The target is a bacterial predicted nucleic acid-binding protein containing a PIN domain.

Target sequence: MSGNPGRCFLDTNIWLYAFITGQDPRKTREAKHLLATAREIVLSTQVINEMCVNLLRKAIFTEREIRELIEDLYDAYLVVELDRAIHLKASELRERAQFSFWDSTIVANALLSGAPILYSEDMQDGYVVEGKTTIVNPFK

Starting nanobody, numbered sequentially along the chain: QLQLVESGGGLVQAGGSLRLSCTASGSTYLMGWFRQGPGKEREFVAVIDVDTGDLYYVDSVKGRFTISRDNAKNTLYLQMNSLKSEDTAVYYCAATTRTHYVRYYWGKGTRVTVSS

In silico complex, binder last:
């Protein structure tokens, strides 16, 4: 993995490792490295929602801090939404591959955003979606 | 409002060295340097995690640039050795805070010109 990837989509756990330090210092370090070095980071509104749920349930963030995080994410990165094209693409992906419902929407968002890389811990490392987006586990 | 003030830029011969400084007005979380060369997009150079001391560098500067921090003065340094013409850029100090983990605050930049 190069130190300066182009556009990349970051799945929820990457963000959580960066924000929730102390449990897995190596993964935290690698997640922070991606955040510091990537040229264009993309995430979806689904990823934002999943981050908020986790940060609130673990009592790491207050609601005020959640609102500040949301503003910061929209200011710093490209946030893509679930729209009709994403829903339809996600359905096609589920028909042709073994994606769960919610994983397929993340993959569809990454694919249609034009990101050549989707960083995710929980999906099949190395899988190439429609010849365009490669799923990469940045932790190995 | 975090304020970042850079200094230390200038003209230097290829193979030479230069040291940049950046002083932050408040607490930081990640702190580092980005640069923008002529006709290029801004790119990451180096960052330090203020709490752990972990260092991150772009590959093109590894072994030549060293980032360090004086915690007492809240000052970040970039020691640039073995400078090349492709290192010519405006260097920006950047930092995040504990309330804005992903939002970088930016200095105004300091110009580094490497002549052959």
């Amino acid at each position: 993995m190069s130190g300066n990837p182009g556009r990349c989509f970051l799945d929820t756990n990457i963000w959580l490792y960066a924000f929730i330090t102390g449990q897995d210092p190596r993964k935290t370090r690698e997640a922070k490295h991606l955040l510091a070095t990537a040229r264009e980071i993309v995430l979806s509104t689904q990823v934002i929602n999943e981050m908020c749920v986790n940060l609130l349930r673990k009592a790491i963030f207050t609601e005020r801090e959640i609102r500040e995080l949301i503003e910061d994410l929209y200011d710093a990165y490209l946030v893509v939404e679930l729209d009709r094209a994403i829903h339809l693409k996600a359905s096609e992906l589920r028909e042709r591959a073994q994606f769960s419902f919610w994983d397929s929407t993340i993959v569809a968002n990454a694919l249609l955003s034009g990101a050549p890389i989707l960083y995710s811990e929980d999906m099949q490392d190395g899988y190439v979606v429609e010849g365009k987006t490669t799923i990469v586990n940045p932790f190995k | 409002q975090l304020q970042l003030v850079e200094s230390g830029g200038g003209l230097v011969q290829a193979g030479g060295s230069l040291r940049l400084s950046c002083t932050a007005s408040g607490s930081t979380y990640l702190m580092g340097w980005f640069r923008q060369g002529p006709g290029k997009e801004r790119e990451f150079v180096a960052v330090i995690d203020v709490d752990t001391g972990d260092l991150y560098y772009v590959d093109s500067v590894k072994g030549r640039f060293t980032i360090s921090r004086d915690n007492a003065k809240n000052t970040l340094y970039l020691q640039m050795n073995s400078l090349k013409s492709e290192d010519t850029a405006v260097y920006y100090c950047a930092a995040t805070t504990r309330t804005h983990y992903v939002r970088y605050y930016w200095g105004k930049g300091t110009r580094v010109t490497v002549s052959s």

All structures and outcomes described here are computed predictions, not laboratory measurements.

Design 1 introduces H100R, Y101P and R103K into the nanobody. Originally, H100 hydrogen-bonds to target D72, Y101 lies against target F19 and F61, and R103 forms salt bridges with target D72 and D75. Predicted binding is improved, and this becomes the running best. R100 forms a salt bridge with D72 and reaches target E68, while P101 retains F19 and K103 touches D72. Arginine plausibly suits this acidic patch better than histidine, although the substitutions are not tested separately.

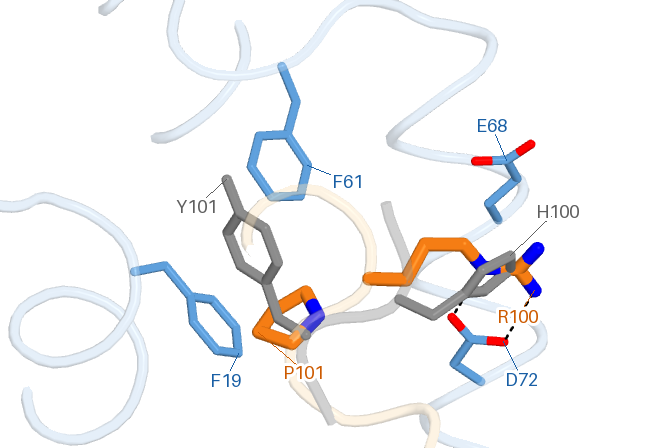
H100R and Y101P near target F19, F61, E68 and D72, with old side chains gray, new ones orange and target residues blue. Only one of the repeated predictions is pictured each time, with dashes for its possible hydrogen bonds; the description keeps to bonds found in a majority of the models.

Design 2 adds L30M and T99R. L30 only grazes target K32 and A36, and T99 rests on target E65. The design is predicted to bind more tightly, and both substitutions are carried forward. The binder repositions, with M30 against K32, R99 lacking a stable partner, and binder D54 losing its salt bridge to target R29. The gain may come from methionine's flexible reach or from the altered pose.

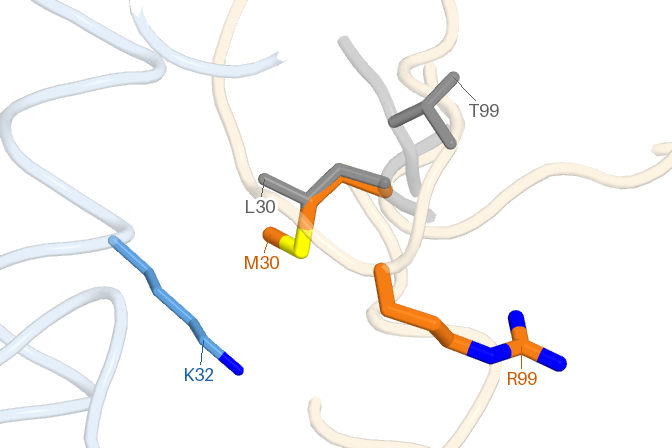
T99R and L30M with target K32, the old binder superimposed on the new pose.

Design 3 combines Y56N, R98L and Y104R. In the running best, Y56 contacts target R29 and H33, R98 touches target E68 and pairs with D72, and Y104 covers target A36. Predicted binding is reduced. In a shifted pose, N56 hydrogen-bonds to H33, but L98 has no lasting contact and R104 only skims the surface. Lost charge pairing and packing probably outweigh the new interactions.

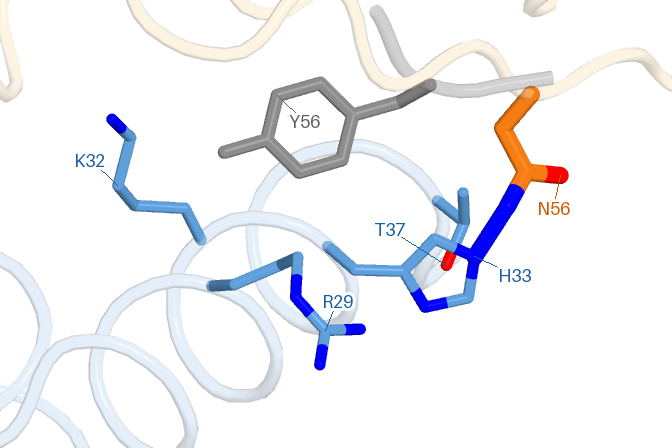
Y56N beside target R29, K32, H33 and T37.

Design 4 carries D49Q, R100F and V102K. D49 pairs with target K32, R100 pairs with target D72 while touching F61 and L69, and V102 sits among target W15, F19 and Y77. Predicted binding is greatly reduced, and the binder cannot be placed reliably. Removing salt bridges while putting a charge into an aromatic patch is a likely cause.

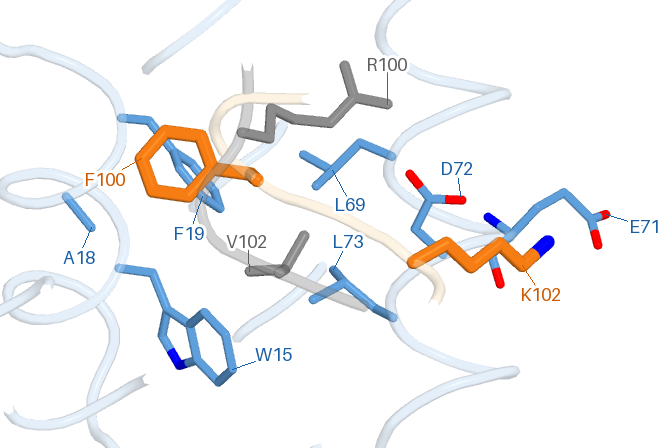
R100F and V102K overlaid on the earlier pose, near target W15, F19, L69 and D72.

Design 5 makes Y29G, M30F and K103R. Y29 hydrogen-bonds to target K32, M30 leans on the same lysine, and K103 now forms salt bridges with target D72 and D75. This design is predicted to bind more weakly. F30 reaches target K32 and A36, but G29 makes no persistent contact, and R103 touches D72 without either salt bridge. The missing polar interactions may explain the decline.

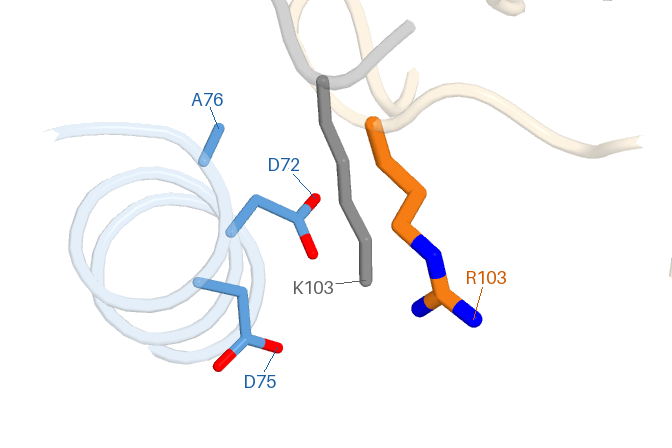
K103R beside target D72, D75 and A76.

Design 6 pairs V102A with Y104W, replacing the valine against target W15, F19 and Y77 and the tyrosine against target A36. Predicted binding is sharply reduced. W104 keeps A36, whereas A102 merely brushes target A76 and Y77. Binder Y29 also lets go of target K32. In this setting, alanine appears to leave the aromatic patch underfilled.

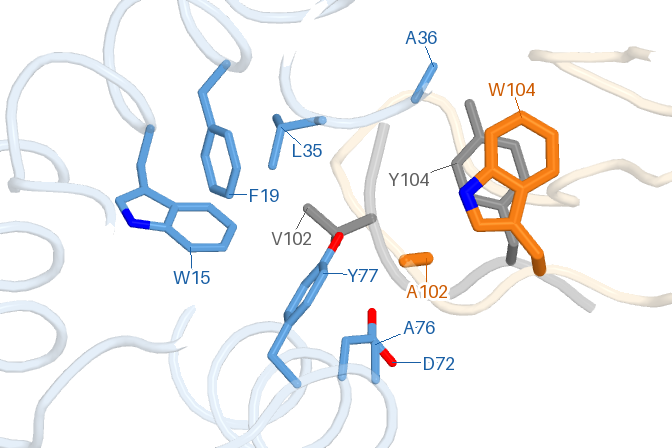
V102A and Y104W among target W15, F19, A36, A76 and Y77.

Design 7 tests D54V, Y56N and R100V. D54 touches target R29, Y56 spans target R29 and H33, and R100 pairs with target D72. The design is predicted to bind far more weakly, and no dependable pose emerges. The valines remove charges that complement the target, which may leave the binder poorly anchored.

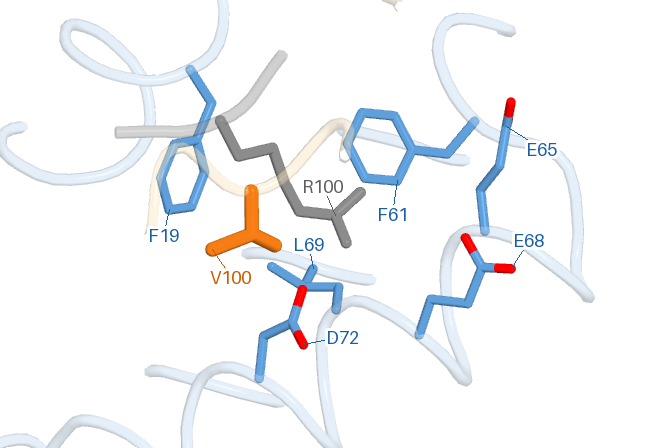
R100V near target F61, E68, L69 and D72.

Design 8 contains R98H and V102W. R98 engages target E68 and D72, while V102 occupies the aromatic patch. A large reduction in predicted binding follows. H98 has no consistent partner, although W102 contacts target F19, F61 and L69 and hydrogen-bonds to D72. These contacts apparently do not repay the loss of the arginine's salt bridge and the valine's fit against target W15 and Y77.

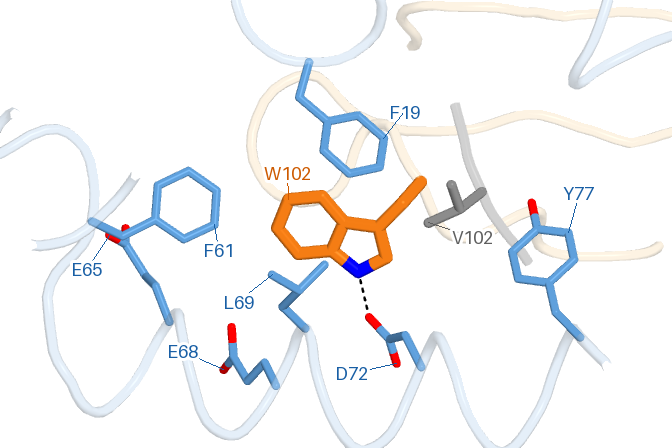
V102W with target F19, F61, L69, D72 and Y77.

Design 9 introduces Y29N, Y56F and K103E. Y29 contacts target K32, Y56 lies along target R29 and H33, and K103 pairs with target D72 and D75. Predicted binding is much reduced, with the binder's placement uncertain. Repulsion between E103 and the target aspartates is a reasonable, though unisolated, explanation.

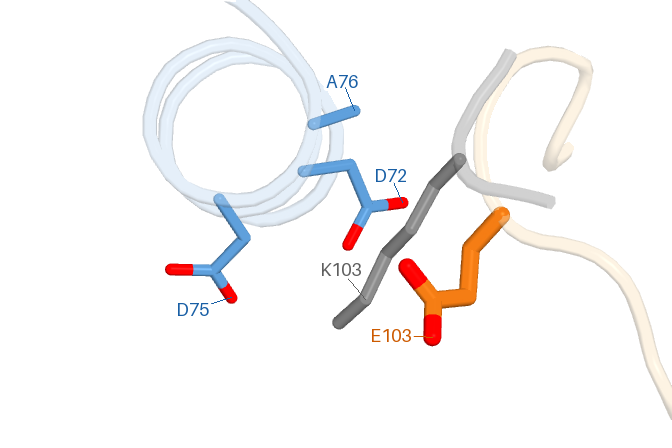
K103E near target D72, D75 and A76.

Design 10 makes M30L, R98P and P101R. M30 touches target K32, R98 engages target E68 and D72, and P101 nestles against target F19, K32 and L35. The result is predicted to bind more weakly. R101 keeps F19 and hydrogen-bonds to its backbone, but L30 hardly reaches K32 and P98 is disengaged. Looser packing and a lost salt bridge probably both contribute.

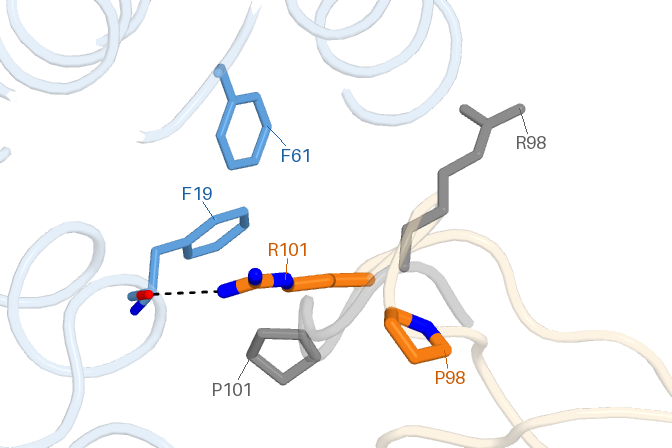
P101R and R98P near target F19 and F61, the old binder superimposed on the new pose.

Design 11 combines M30F, R100H and P101F. M30 rests on target K32, R100 engages target F61, L69 and D72, and P101 meets target F19, K32 and L35. Predicted binding is reduced. Both phenylalanines find packing partners, but H100 offers D72 a hydrogen bond in place of a salt bridge, and binder V102 loses F19. As in design 1, the result is consistent with a preference for arginine at position 100.

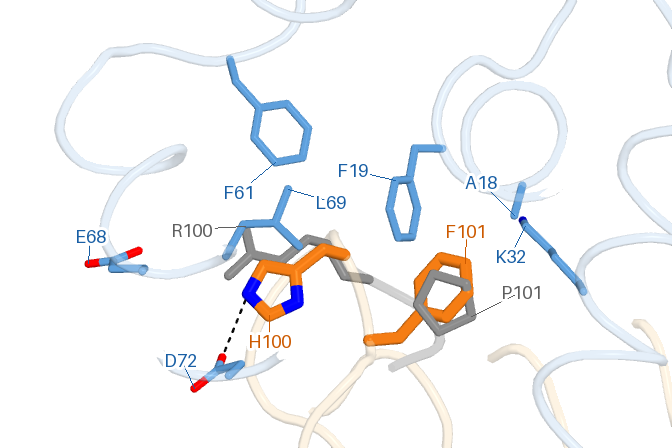
R100H and P101F with target A18, F19, L69 and D72.

Design 12 carries Y29F, D49N and K103L. Y29 and D49 both make polar contacts with target K32, and K103 pairs with target D72 and D75. Predicted binding is greatly reduced, and the complex has no trustworthy arrangement. Each substitution removes a hydroxyl or charge while roughly preserving size, suggesting that shape alone is insufficient.

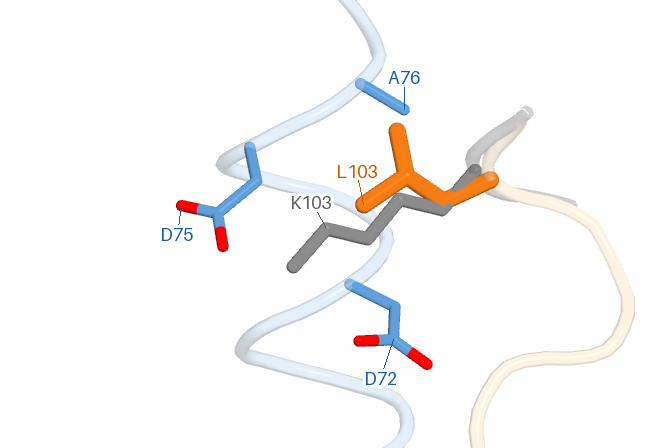
K103L overlaid on the earlier pose, beside target D72, D75 and A76.

Design 13 tests Y29D, V102A and Y104W. Y29 hydrogen-bonds to target K32, V102 contacts target W15, F19 and Y77, and Y104 covers target A36. Predicted binding is improved, so this replaces design 2 as the running best. D29 forms a salt bridge with K32, A102 fits against target F19, D72 and L73, and W104 retains A36. Binder D54 also regains its salt bridge to target R29. Only Y29D separates this design from design 6, so it accounts for the reversal in this background. The added charge pairing may seat the binder so that alanine can pack effectively.

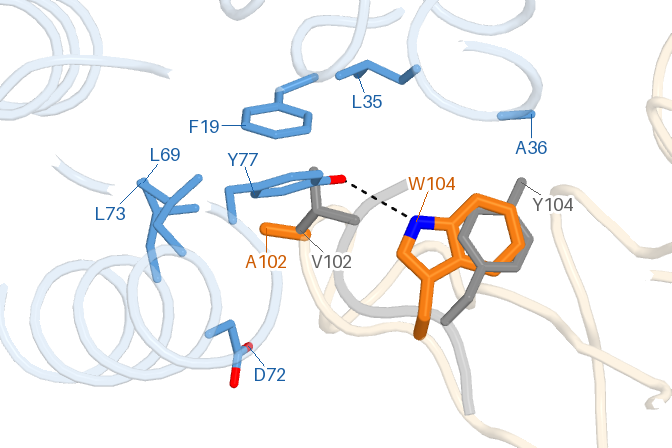
V102A and Y104W among target F19, A36, D72 and L73.

Design 14 applies Y56H, R99K and A102R to the new running best. Y56 touches target H33, R99 pairs with target E68 while lying near the like-charged R64, and A102 meets target F19, D72 and L73. The design is predicted to bind much more weakly and has no well-defined pose. A long, charged side chain probably fits poorly in the largely nonpolar site at position 102, echoing design 4.

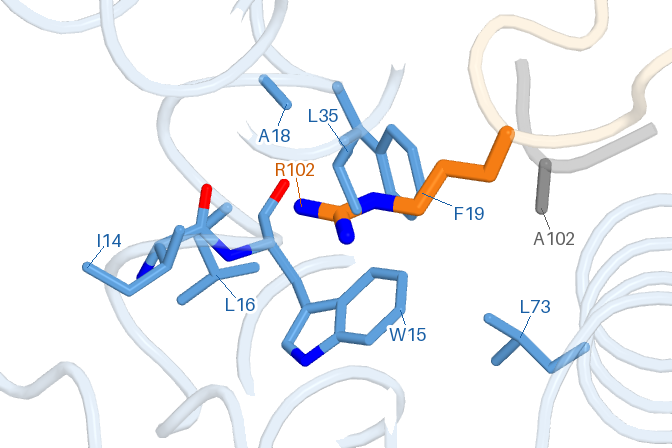
A102R overlaid on the earlier pose, near target W15, F19, L35 and L73.

Design 15 introduces M30W, D49Q and Y56T. M30 lies against target K32, D49 forms a salt bridge with it, and Y56 contacts target H33. Predicted binding is reduced. W30 spreads over target K32, H33 and A36, and T56 hydrogen-bonds to H33, but Q49 has no stable partner. The added packing seemingly fails to replace the salt bridge.

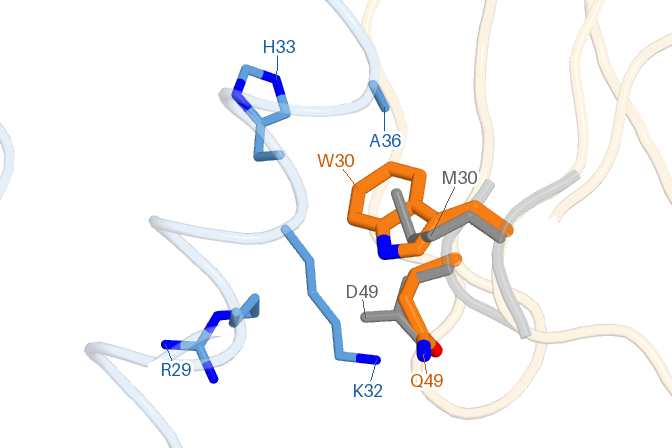
M30W and D49Q beside target R29, K32, H33 and A36.

Design 16 makes Y56N, P101M and K103Y, at positions touching target H33, F19 and D72, respectively. Predicted binding is strongly reduced. Each new residue keeps its predecessor's partner, while binder A102 loses target L73 and binder R100 gains a salt bridge to target E68. These contacts do not explain so large a decline.

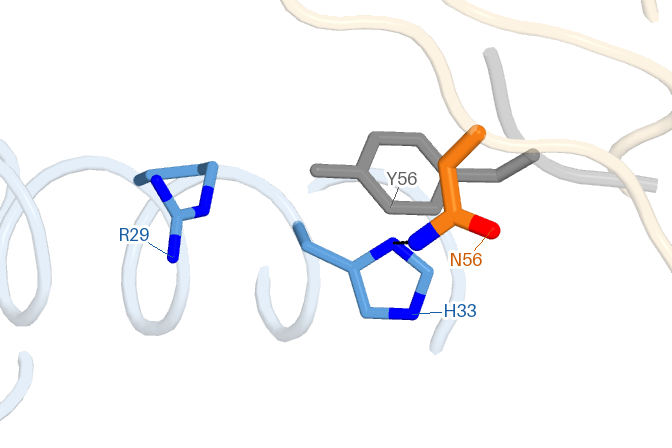
Y56N with target R29 and H33.

Design 17 pairs V47W with A102H. V47 rests on target A36, and A102 sits against target F19, D72 and L73. This design is predicted to bind far more weakly. W47 hydrogen-bonds to target H33 and H102 to target D72, but the binder shifts: its R99 and R100 lose their interactions with target E68, and its K103 leaves D72. The larger side chains may push it out of a favorable position.

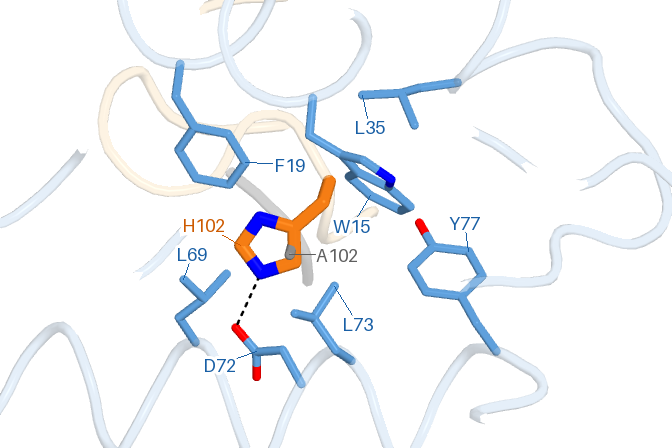
A102H among target F19, L69, D72, L73 and Y77.

The best design overall is design 13, which carries Y29D, L30M, T99R, H100R, Y101P, V102A, R103K and Y104W. Its interface is modelled with confidence, and its predicted binding is greatly improved over the starting nanobody.

Final sequence: QLQLVESGGGLVQAGGSLRLSCTASGSTDMMGWFRQGPGKEREFVAVIDVDTGDLYYVDSVKGRFTISRDNAKNTLYLQMNSLKSEDTAVYYCAATTRRRPAKWYWGKGTRVTVSS

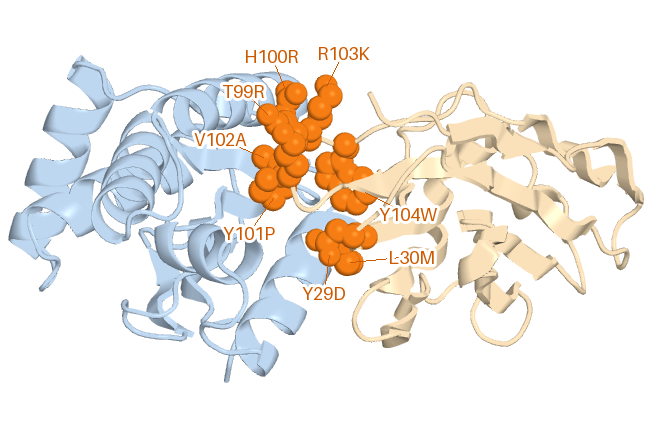
The final complex, with the target pale blue, the binder pale orange and side chains that differ from the start as orange spheres.

The predictions favor a binder that matches two oppositely charged regions of the target. Facing the basic region, they favor aspartates: binder D29 and D49 pair with target K32, and binder D54 with target R29. Facing the acidic region, they favor positive side chains: binder R99 pairs with target E68, binder R100 pairs with target D72, and binder K103 lies against that same aspartate.

Around target F19, compact residues are preferred, with proline at binder position 101 and valine or alanine at 102. Alanine is favored only in the design that also has D29. Binder M30, F44, V47, Y56 and W104 supply nonpolar and aromatic packing along the target helix bearing K32, H33, A36 and T37.

The predictions disfavor designs that neutralize binder D49, replace R98 or R100, put an acidic or uncharged residue at 103, exchange Y56, or place a bulky or charged side chain at 102. Because these substitutions occur in combinations, their individual costs remain inferences. Across the designs, extra contacts from larger side chains do not improve predicted binding when charge pairing is lost along the way.